# Lecture notes: reshaping a three-helix minibinder

The target is a cyclic nucleotide-binding protein from Thermotogales; the chain shown may be a single domain of it. Every structure and every outcome below is computed, not measured: the effect of each sequence change is inferred from how a structure prediction model judges the interface.

Target sequence: METLEFEDGYKIIENGKQEPYVYIIKSGKVKVSLGTYEALLSEELPDVFGLEALIDEPYTETCIAVGNVKVIRCEKSEFKDIYVKTEVGKEALKSFMRRTAKALGWI

The starting design is a 75-residue minibinder with three helices.

Starting sequence: QDIFIKLQSLPVAMRRIPESPKDIIAYLEEIIELIDEIEELLKEIFPEEAIKDIDKLLRKMKKVAEKRKEEAKKQ

The two are predicted to dock like this:
Amino acid sequence: METLEFEDGYKIIENGKQEPYVYIIKSGKVKVSLGTYEALLSEELPDVFGLEALIDEPYTETCIAVGNVKVIRCEKSEFKDIYVKTEVGKEALKSFMRRTAKALGWI
Amino acid sequence: QDIFIKLQSLPVAMRRIPESPKDIIAYLEEIIELIDEIEELLKEIFPEEAIKDIDKLLRKMKKVAEKRKEEAKKQ
Repeated sequence: METLEFEDGYKIIENGKQEPYVYIIKSGKVKVSLGTYEALLSEELPDVFGLEALIDEPYTETCIAVGNVKVIRCEKSEFKDIYVKTEVGKEALKSFMRRTAKALGWI
Repeated sequence: QDIFIKLQSLPVAMRRIPESPKDIIAYLEEIIELIDEIEELLKEIFPEEAIKDIDKLLRKMKKVAEKRKEEAKKQ
């Protein structure tokens, strides 16, 4: 896994692209777009994006750096082995499900 | 572990909204089935207290999916 830094506006993942990476936000904010729905992710939880990689699916959302952003980029096997059974994994799942339900207007 | 794959499959499946109204009932049935499978797996693996928050979210989502399925059947 690698620590990466991005400048404001950098597109970290793009809807429809298939890559084997899951991202953990270490500092800064990331804007998530799914259709007309937008959400802001941050290091507070910490939030994770790119979870589709765990099931070998294309990304279903676009994630763009807001301001300076630092992330840990994990390959899917690293995330499964290290983070999945931790609080990071649990919070990542809750965030992914919750923003999905919000985007659909279910909650 | 298989539970973690199942857990990621739910939000991904939810985001694959069918374009045709005739496919909406089947889509909602798939989501309801995934929710039920995930709840069952979580209860087998974790103590109830550890999954209380996620189980509440899953139940809320299931209620919405069931309501929308019944509404779709009336059209």

Helix 1 of the binder makes most of the contacts. Its Phe4, Ile5, Leu7, Leu10, Pro11 and Met14 meet a largely greasy target surface that includes Ile55, Val84, Leu93, Phe96, Met97 and Leu104. Arg15, near the end of that helix, forms a salt bridge with target Glu61 and hydrogen bonds to target Thr60 and Thr100, although target Arg99, of like charge, is close by. Helix 2 touches target Trp106, and helix 3 reaches target Met97, Ala101 and Trp106.

Each mutant is built from the best design so far, and replaces it only if predicted to do better.

## 1. R16G + D53G + R68L

This mutant, with substitutions in two loops and helix 3, is predicted to weaken binding greatly. In the starting design, Arg16 forms a salt bridge with target Glu57, Asp53 only grazes target Lys94, and the Arg68 side chain hydrogen-bonds to the backbone of target Gly105 while lying against Trp106. The model finds no trustworthy placement for the mutant, so its new contacts cannot be read. One possible reason is that glycine at 16 has no charge to offer Glu57.

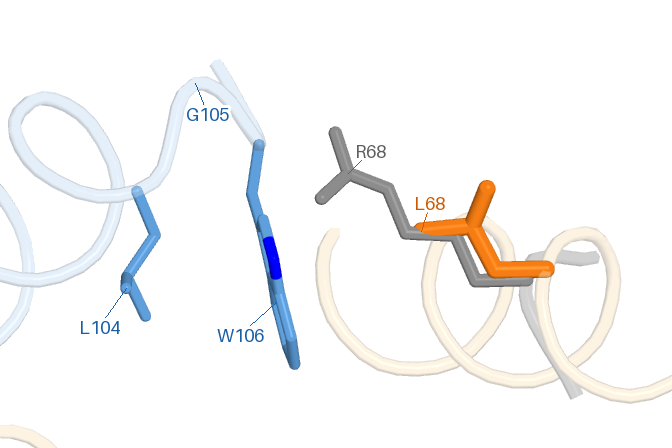
R68L laid onto the earlier design's pose, near target Leu104, Gly105 and Trp106; the old side chain is gray, the new one orange and the target's residues blue. Each close-up shows one of several predicted models, with close polar atoms joined by dashes; the text goes by what most predictions agree on, which may be fewer bonds.

## 2. P11S + V64I

The next mutant changes helix 1 and helix 3, and it underperforms the starting design in silico by a wide margin. Pro11 touches target Phe96, Met97 and Thr100; Ser11 keeps only Phe96. Ile64 still meets target Trp106, as Val64 did. Phe4 and Leu7 pick up new target contacts, while Val12 and Met61 each lose one. Serine is small and polar, which may suit this greasy patch poorly.

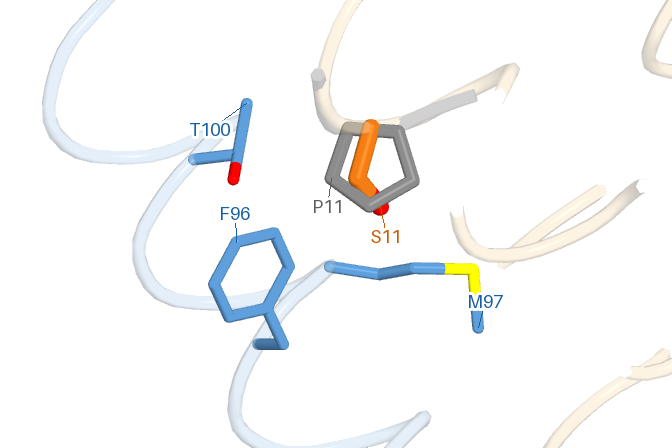
P11S beside target Phe96, Met97 and Thr100.

## 3. M14V + R68K

This mutant is expected to be a weaker binder than the starting design. Val14 still touches target Thr100, Leu104 and Trp106, just as Met14 did. Lys68 stays against Trp106 but loses the hydrogen bond to the backbone of Gly105. Valine is smaller than methionine and may fill the space at 14 less well, though the two substitutions are not separated.

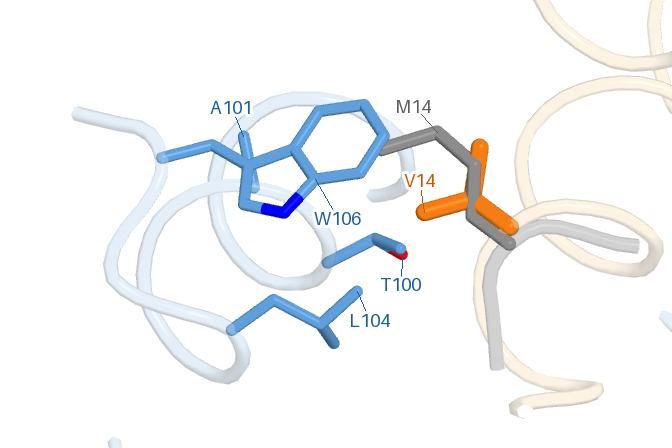
M14V beside target Thr100, Ala101, Leu104 and Trp106.

## 4. L7P + M14T + R68E

With two substitutions in helix 1 and one in helix 3, this mutant is predicted to destabilize the complex severely. Before the change, Leu7 sits against target Leu93, Met14 against Thr100, Leu104 and Trp106, and Arg68 against Trp106. No reliable pose emerges afterwards. Threonine is smaller and more polar than methionine, a likely handicap beside Leu104 and Trp106, but any of the three could be responsible.

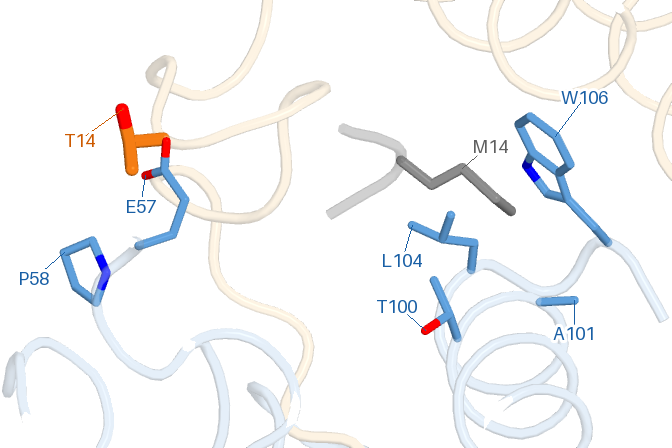
M14T laid onto the earlier design's pose, near target Glu57, Pro58, Thr100, Ala101, Leu104 and Trp106.

## 5. M14F + R15H + L57E

This mutant is expected to be a much weaker binder than the starting design. It alters Met14, the Arg15 that pairs with target Glu61, and Leu57, which lies against target Met97 and Arg98 from helix 3. Again the model cannot settle on a pose. Glu57 would put a negative charge where a greasy side chain met Met97, which may be part of the problem.

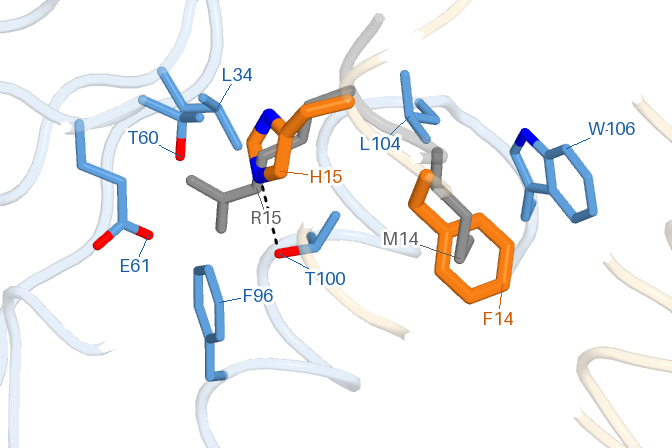
R15H and M14F near target Leu34, Thr60, Glu61, Phe96, Thr100, Leu104 and Trp106.

## 6. Q8L + R68A

One substitution in helix 1 and one in helix 3 give a mutant that outperforms the starting design in silico, and it becomes the best design so far. Gln8 touches target Leu54 and Ile55; Leu8 meets those two plus Leu51, Leu93 and Phe96. Ala68 makes no lasting target contact, so the hydrogen bond to Gly105 and the packing on Trp106 are gone. A nonpolar side chain at 8 probably suits these greasy neighbors better, but R68A may contribute too.

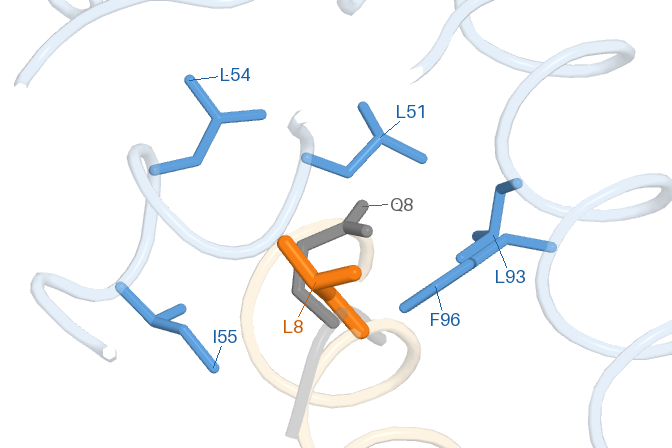
Q8L among target Leu51, Leu54, Ile55, Leu93 and Phe96.

## 7. F4L + L10V + I31L

This mutant is predicted to bind about as well as the best design so far, which is therefore kept. Phe4 contacts target Val84, Gly89 and Leu93; Leu4 instead touches Tyr83, and its backbone hydrogen-bonds to that residue. Val10 loses target Met97, and Leu31 loses Trp106. Nearby, Asp2 gains Val84, while Ile5 swaps Ile55 for Lys80 and Tyr83. These gains and losses may roughly cancel.

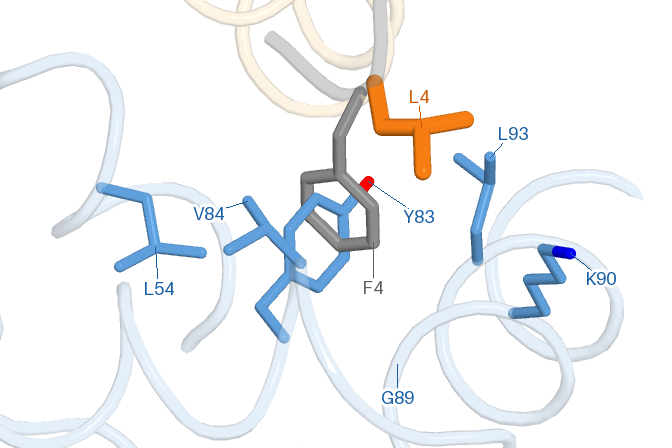
F4L near target Leu54, Tyr83, Val84, Gly89, Lys90 and Leu93.

## 8. L8M + M14N + R15H

Three substitutions along helix 1 yield a mutant predicted to weaken binding greatly relative to the best design so far. They replace the broad contacts of Leu8, Met14's packing on target Thr100, Ala101, Leu104 and Trp106, and Arg15's salt bridge with Glu61. The pose is too uncertain to show what takes their place. Asn14 is polar in a mostly greasy pocket, a plausible but unisolated cause.

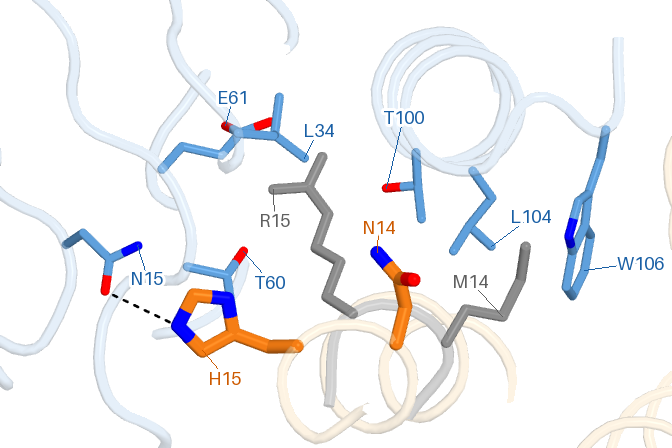
R15H and M14N near target Asn15, Leu34, Thr60, Glu61, Thr100, Leu104 and Trp106.

## 9. P11L + L57Y + K60I

This mutant is predicted to destabilize the complex strongly. Leu11 keeps target Phe96 and Met97 but loses Thr100. Tyr57 keeps Met97 but loses Ile107, which Ile60 scarcely reaches either. Arg15 gains a salt bridge with target Glu52, yet Met14 leaves Ala101 and Leu28 leaves Trp106. These modest shifts do not fully explain so large a drop.

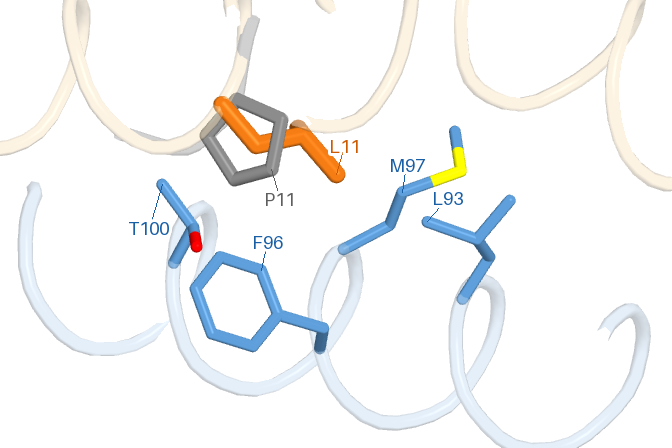
P11L near target Leu93, Phe96, Met97 and Thr100.

## 10. P11M + L57I

Here too the mutant underperforms the best design so far by a wide margin in silico. Met11 retains all three of proline's target contacts: Phe96, Met97 and Thr100. Ile57 keeps Met97 and loses Ile107. Elsewhere, Leu8 drops Leu93, Met14 drops Ala101 and Ile31 drops Trp106. The scattered losses point the same way, but the contacts at position 11 itself offer no explanation.

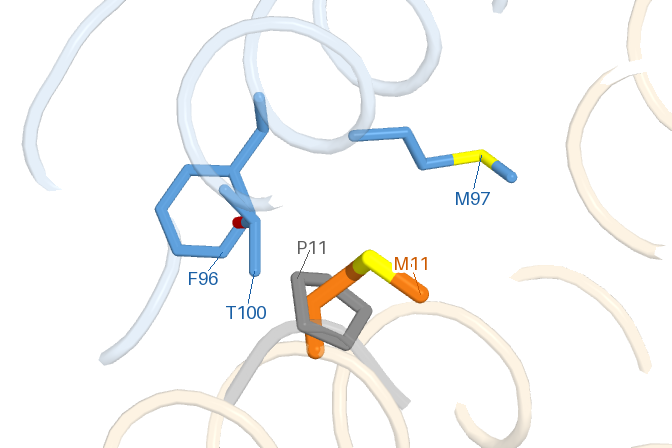
P11M beside target Phe96, Met97 and Thr100.

## 11. R15K + R16I + V64I

The mutant is expected to be a far weaker binder than the best design so far. Lys15 still touches target Leu34, Thr60 and Thr100 and hydrogen-bonds to Thr60, but it loses Phe96, the hydrogen bond to Thr100 and the salt bridge with Glu61. Arg16 has little contact with Glu57 at this stage, and Ile16 has none. Ile64 keeps Trp106. Lysine carries the same charge as arginine, so charge alone may not be enough at 15.

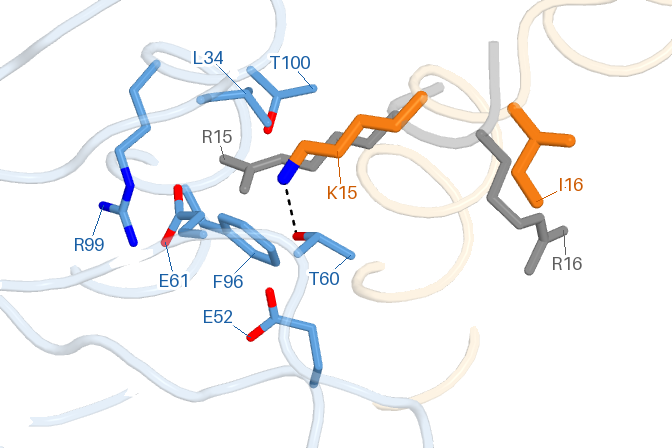
R15K and R16I near target Leu34, Glu52, Thr60, Glu61, Phe96, Arg99 and Thr100.

## 12. F4D + R16K + L57S

This mutant is predicted to weaken binding. Asp4 gives up target Val84, Gly89 and Leu93 for Tyr83, including a hydrogen bond from its own backbone. Lys16 forms a salt bridge with target Glu57, and Arg15 gains one with Glu52. Ser57, however, makes no steady target contact. Replacing greasy side chains with a charged one at 4 and a polar one at 57 may outweigh the new salt bridges.

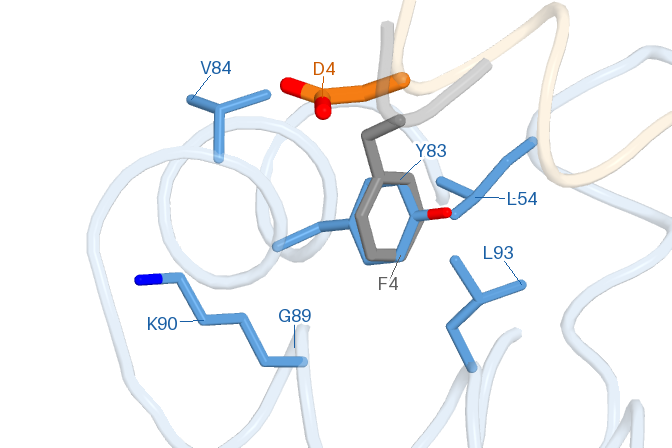
F4D near target Leu54, Tyr83, Val84, Gly89, Lys90 and Leu93.

## 13. F4L + R15Y + A65R

This mutant is predicted to destabilize the complex severely. F4L returns in new company: Arg15, with its target Glu61 salt bridge, becomes tyrosine, and Ala65, which rests on target Trp106, becomes arginine. No dependable pose results. Tyrosine lacks the positive charge that pairs with Glu61, which may matter, though the large, charged Arg65 is another candidate.

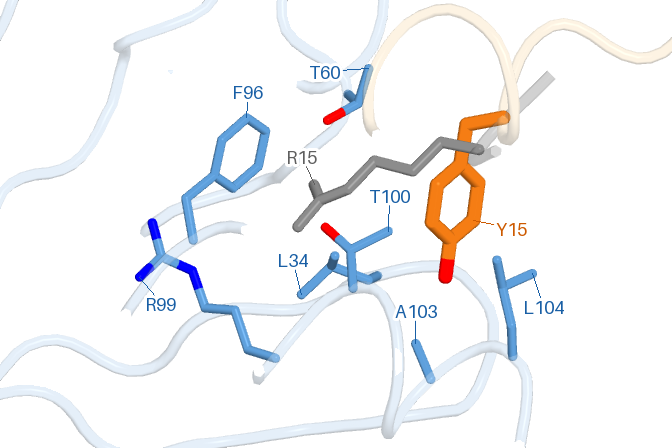
R15Y near target Leu34, Thr60, Phe96, Arg99, Thr100, Ala103 and Leu104.

## 14. F4Q + K60R

The mutant is expected to be a weaker binder than the best design so far. Gln4 keeps target Val84, loses Gly89 and Leu93, and gains Tyr83, with a hydrogen bond from its backbone. Arg60 touches Ile107 just as Lys60 did. Ile5 moves off Ile55, and Leu8 off Leu93. Polar glutamine is probably a poor stand-in for an aromatic ring here.

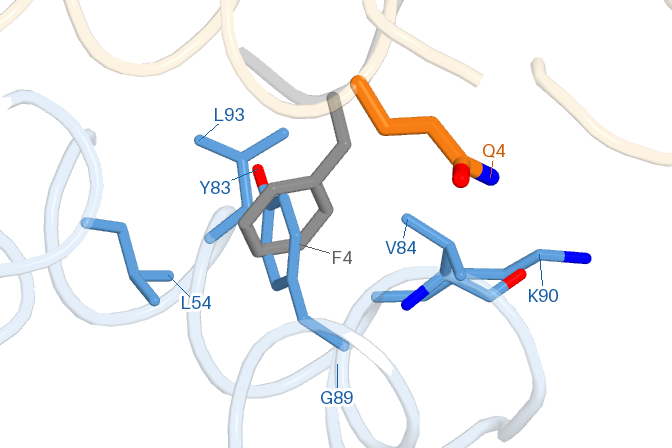
F4Q near target Leu54, Tyr83, Val84, Gly89, Lys90 and Leu93.

## 15. I5F + L7I + K60P

Two substitutions in helix 1 and one in helix 3 give a mutant that is predicted to strengthen binding, and it takes over as the best design so far. Ile5 touches only target Ile55; Phe5 reaches Leu54, Ile55, Lys80 and Val84. Ile7 keeps Leu93, while Pro60 loses Ile107. In the loop before helix 3, Ile51 gains Lys90 and Lys94, and the backbone of Glu48 hydrogen-bonds to Lys90. The larger phenylalanine probably helps by covering more greasy surface, but its share is not isolated.

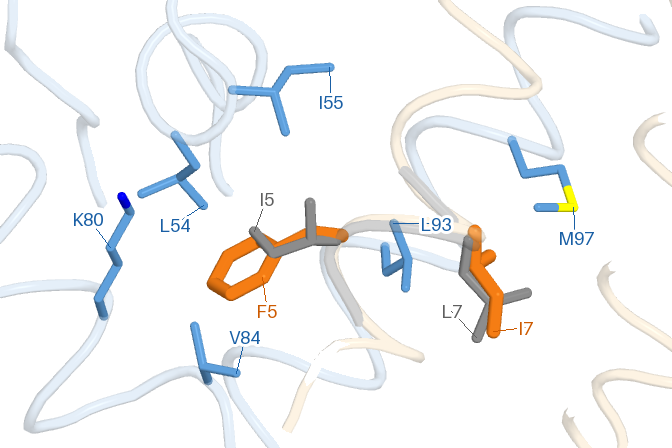
I5F and L7I near target Leu54, Ile55, Lys80, Val84, Leu93 and Met97.

## 16. I54V + A65L

Both substitutions lie in helix 3, and the mutant is predicted to weaken binding greatly. The binder adopts a different pose: Val54 touches target Leu104 instead of Met97, and Leu65 touches Leu93 and Met97 instead of Trp106. The bulkier leucine may not fit where alanine sat, though I54V could also contribute.

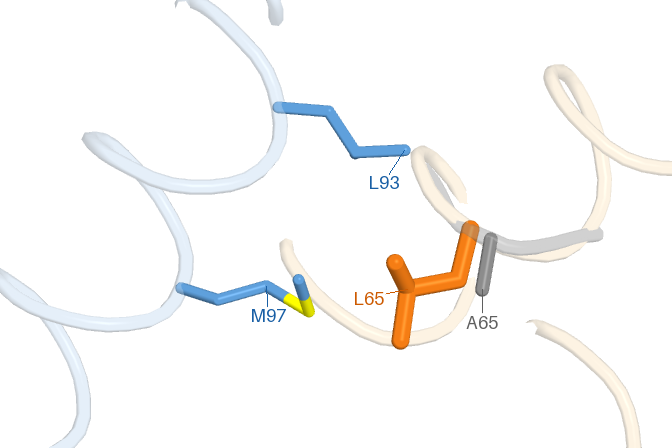
A65L near target Leu93 and Met97, with the old binder laid onto the new pose.

## The overall best design

The mutant from section 15 remains the best. It carries I5F + L7I + Q8L + K60P + R68A, and is predicted to be a far stronger binder than the starting design.

Final sequence: QDIFFKILSLPVAMRRIPESPKDIIAYLEEIIELIDEIEELLKEIFPEEAIKDIDKLLRPMKKVAEKAKEEAKKQ

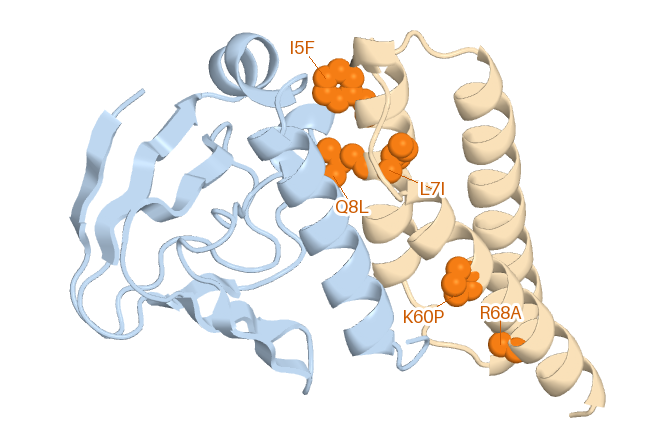
The whole final complex, with the target pale blue, the binder pale orange and the side chains that differ from the start as orange spheres.

## What this target wants from a binder

The predictions favor a greasy face on helix 1. Leucine at 8 and phenylalanine at 5 accompany the two gains, each widening contact with the target around Leu54 and Ile55. At 4, phenylalanine is the safest choice: aspartate and glutamine appear only in weaker mutants, while leucine holds level in one combination and fails in another.

Keep Pro11, Met14 and Arg15. Every replacement tried at these positions comes with a predicted loss, though always alongside other substitutions. Arg15 offers both charge and hydrogen bonds, facing target Glu61, Thr60 and Thr100.

On helix 3, the predictions favor keeping Leu57 against target Met97 and a small alanine at 65 beside Trp106. By contrast, the contacts of Arg68 and Lys60 seem dispensable, since both gains occur despite losing one of them. Above all, avoid polar side chains on the greasy face, and do not count contacts alone: Met11 keeps all of proline's, yet its mutant is still predicted to be much weaker.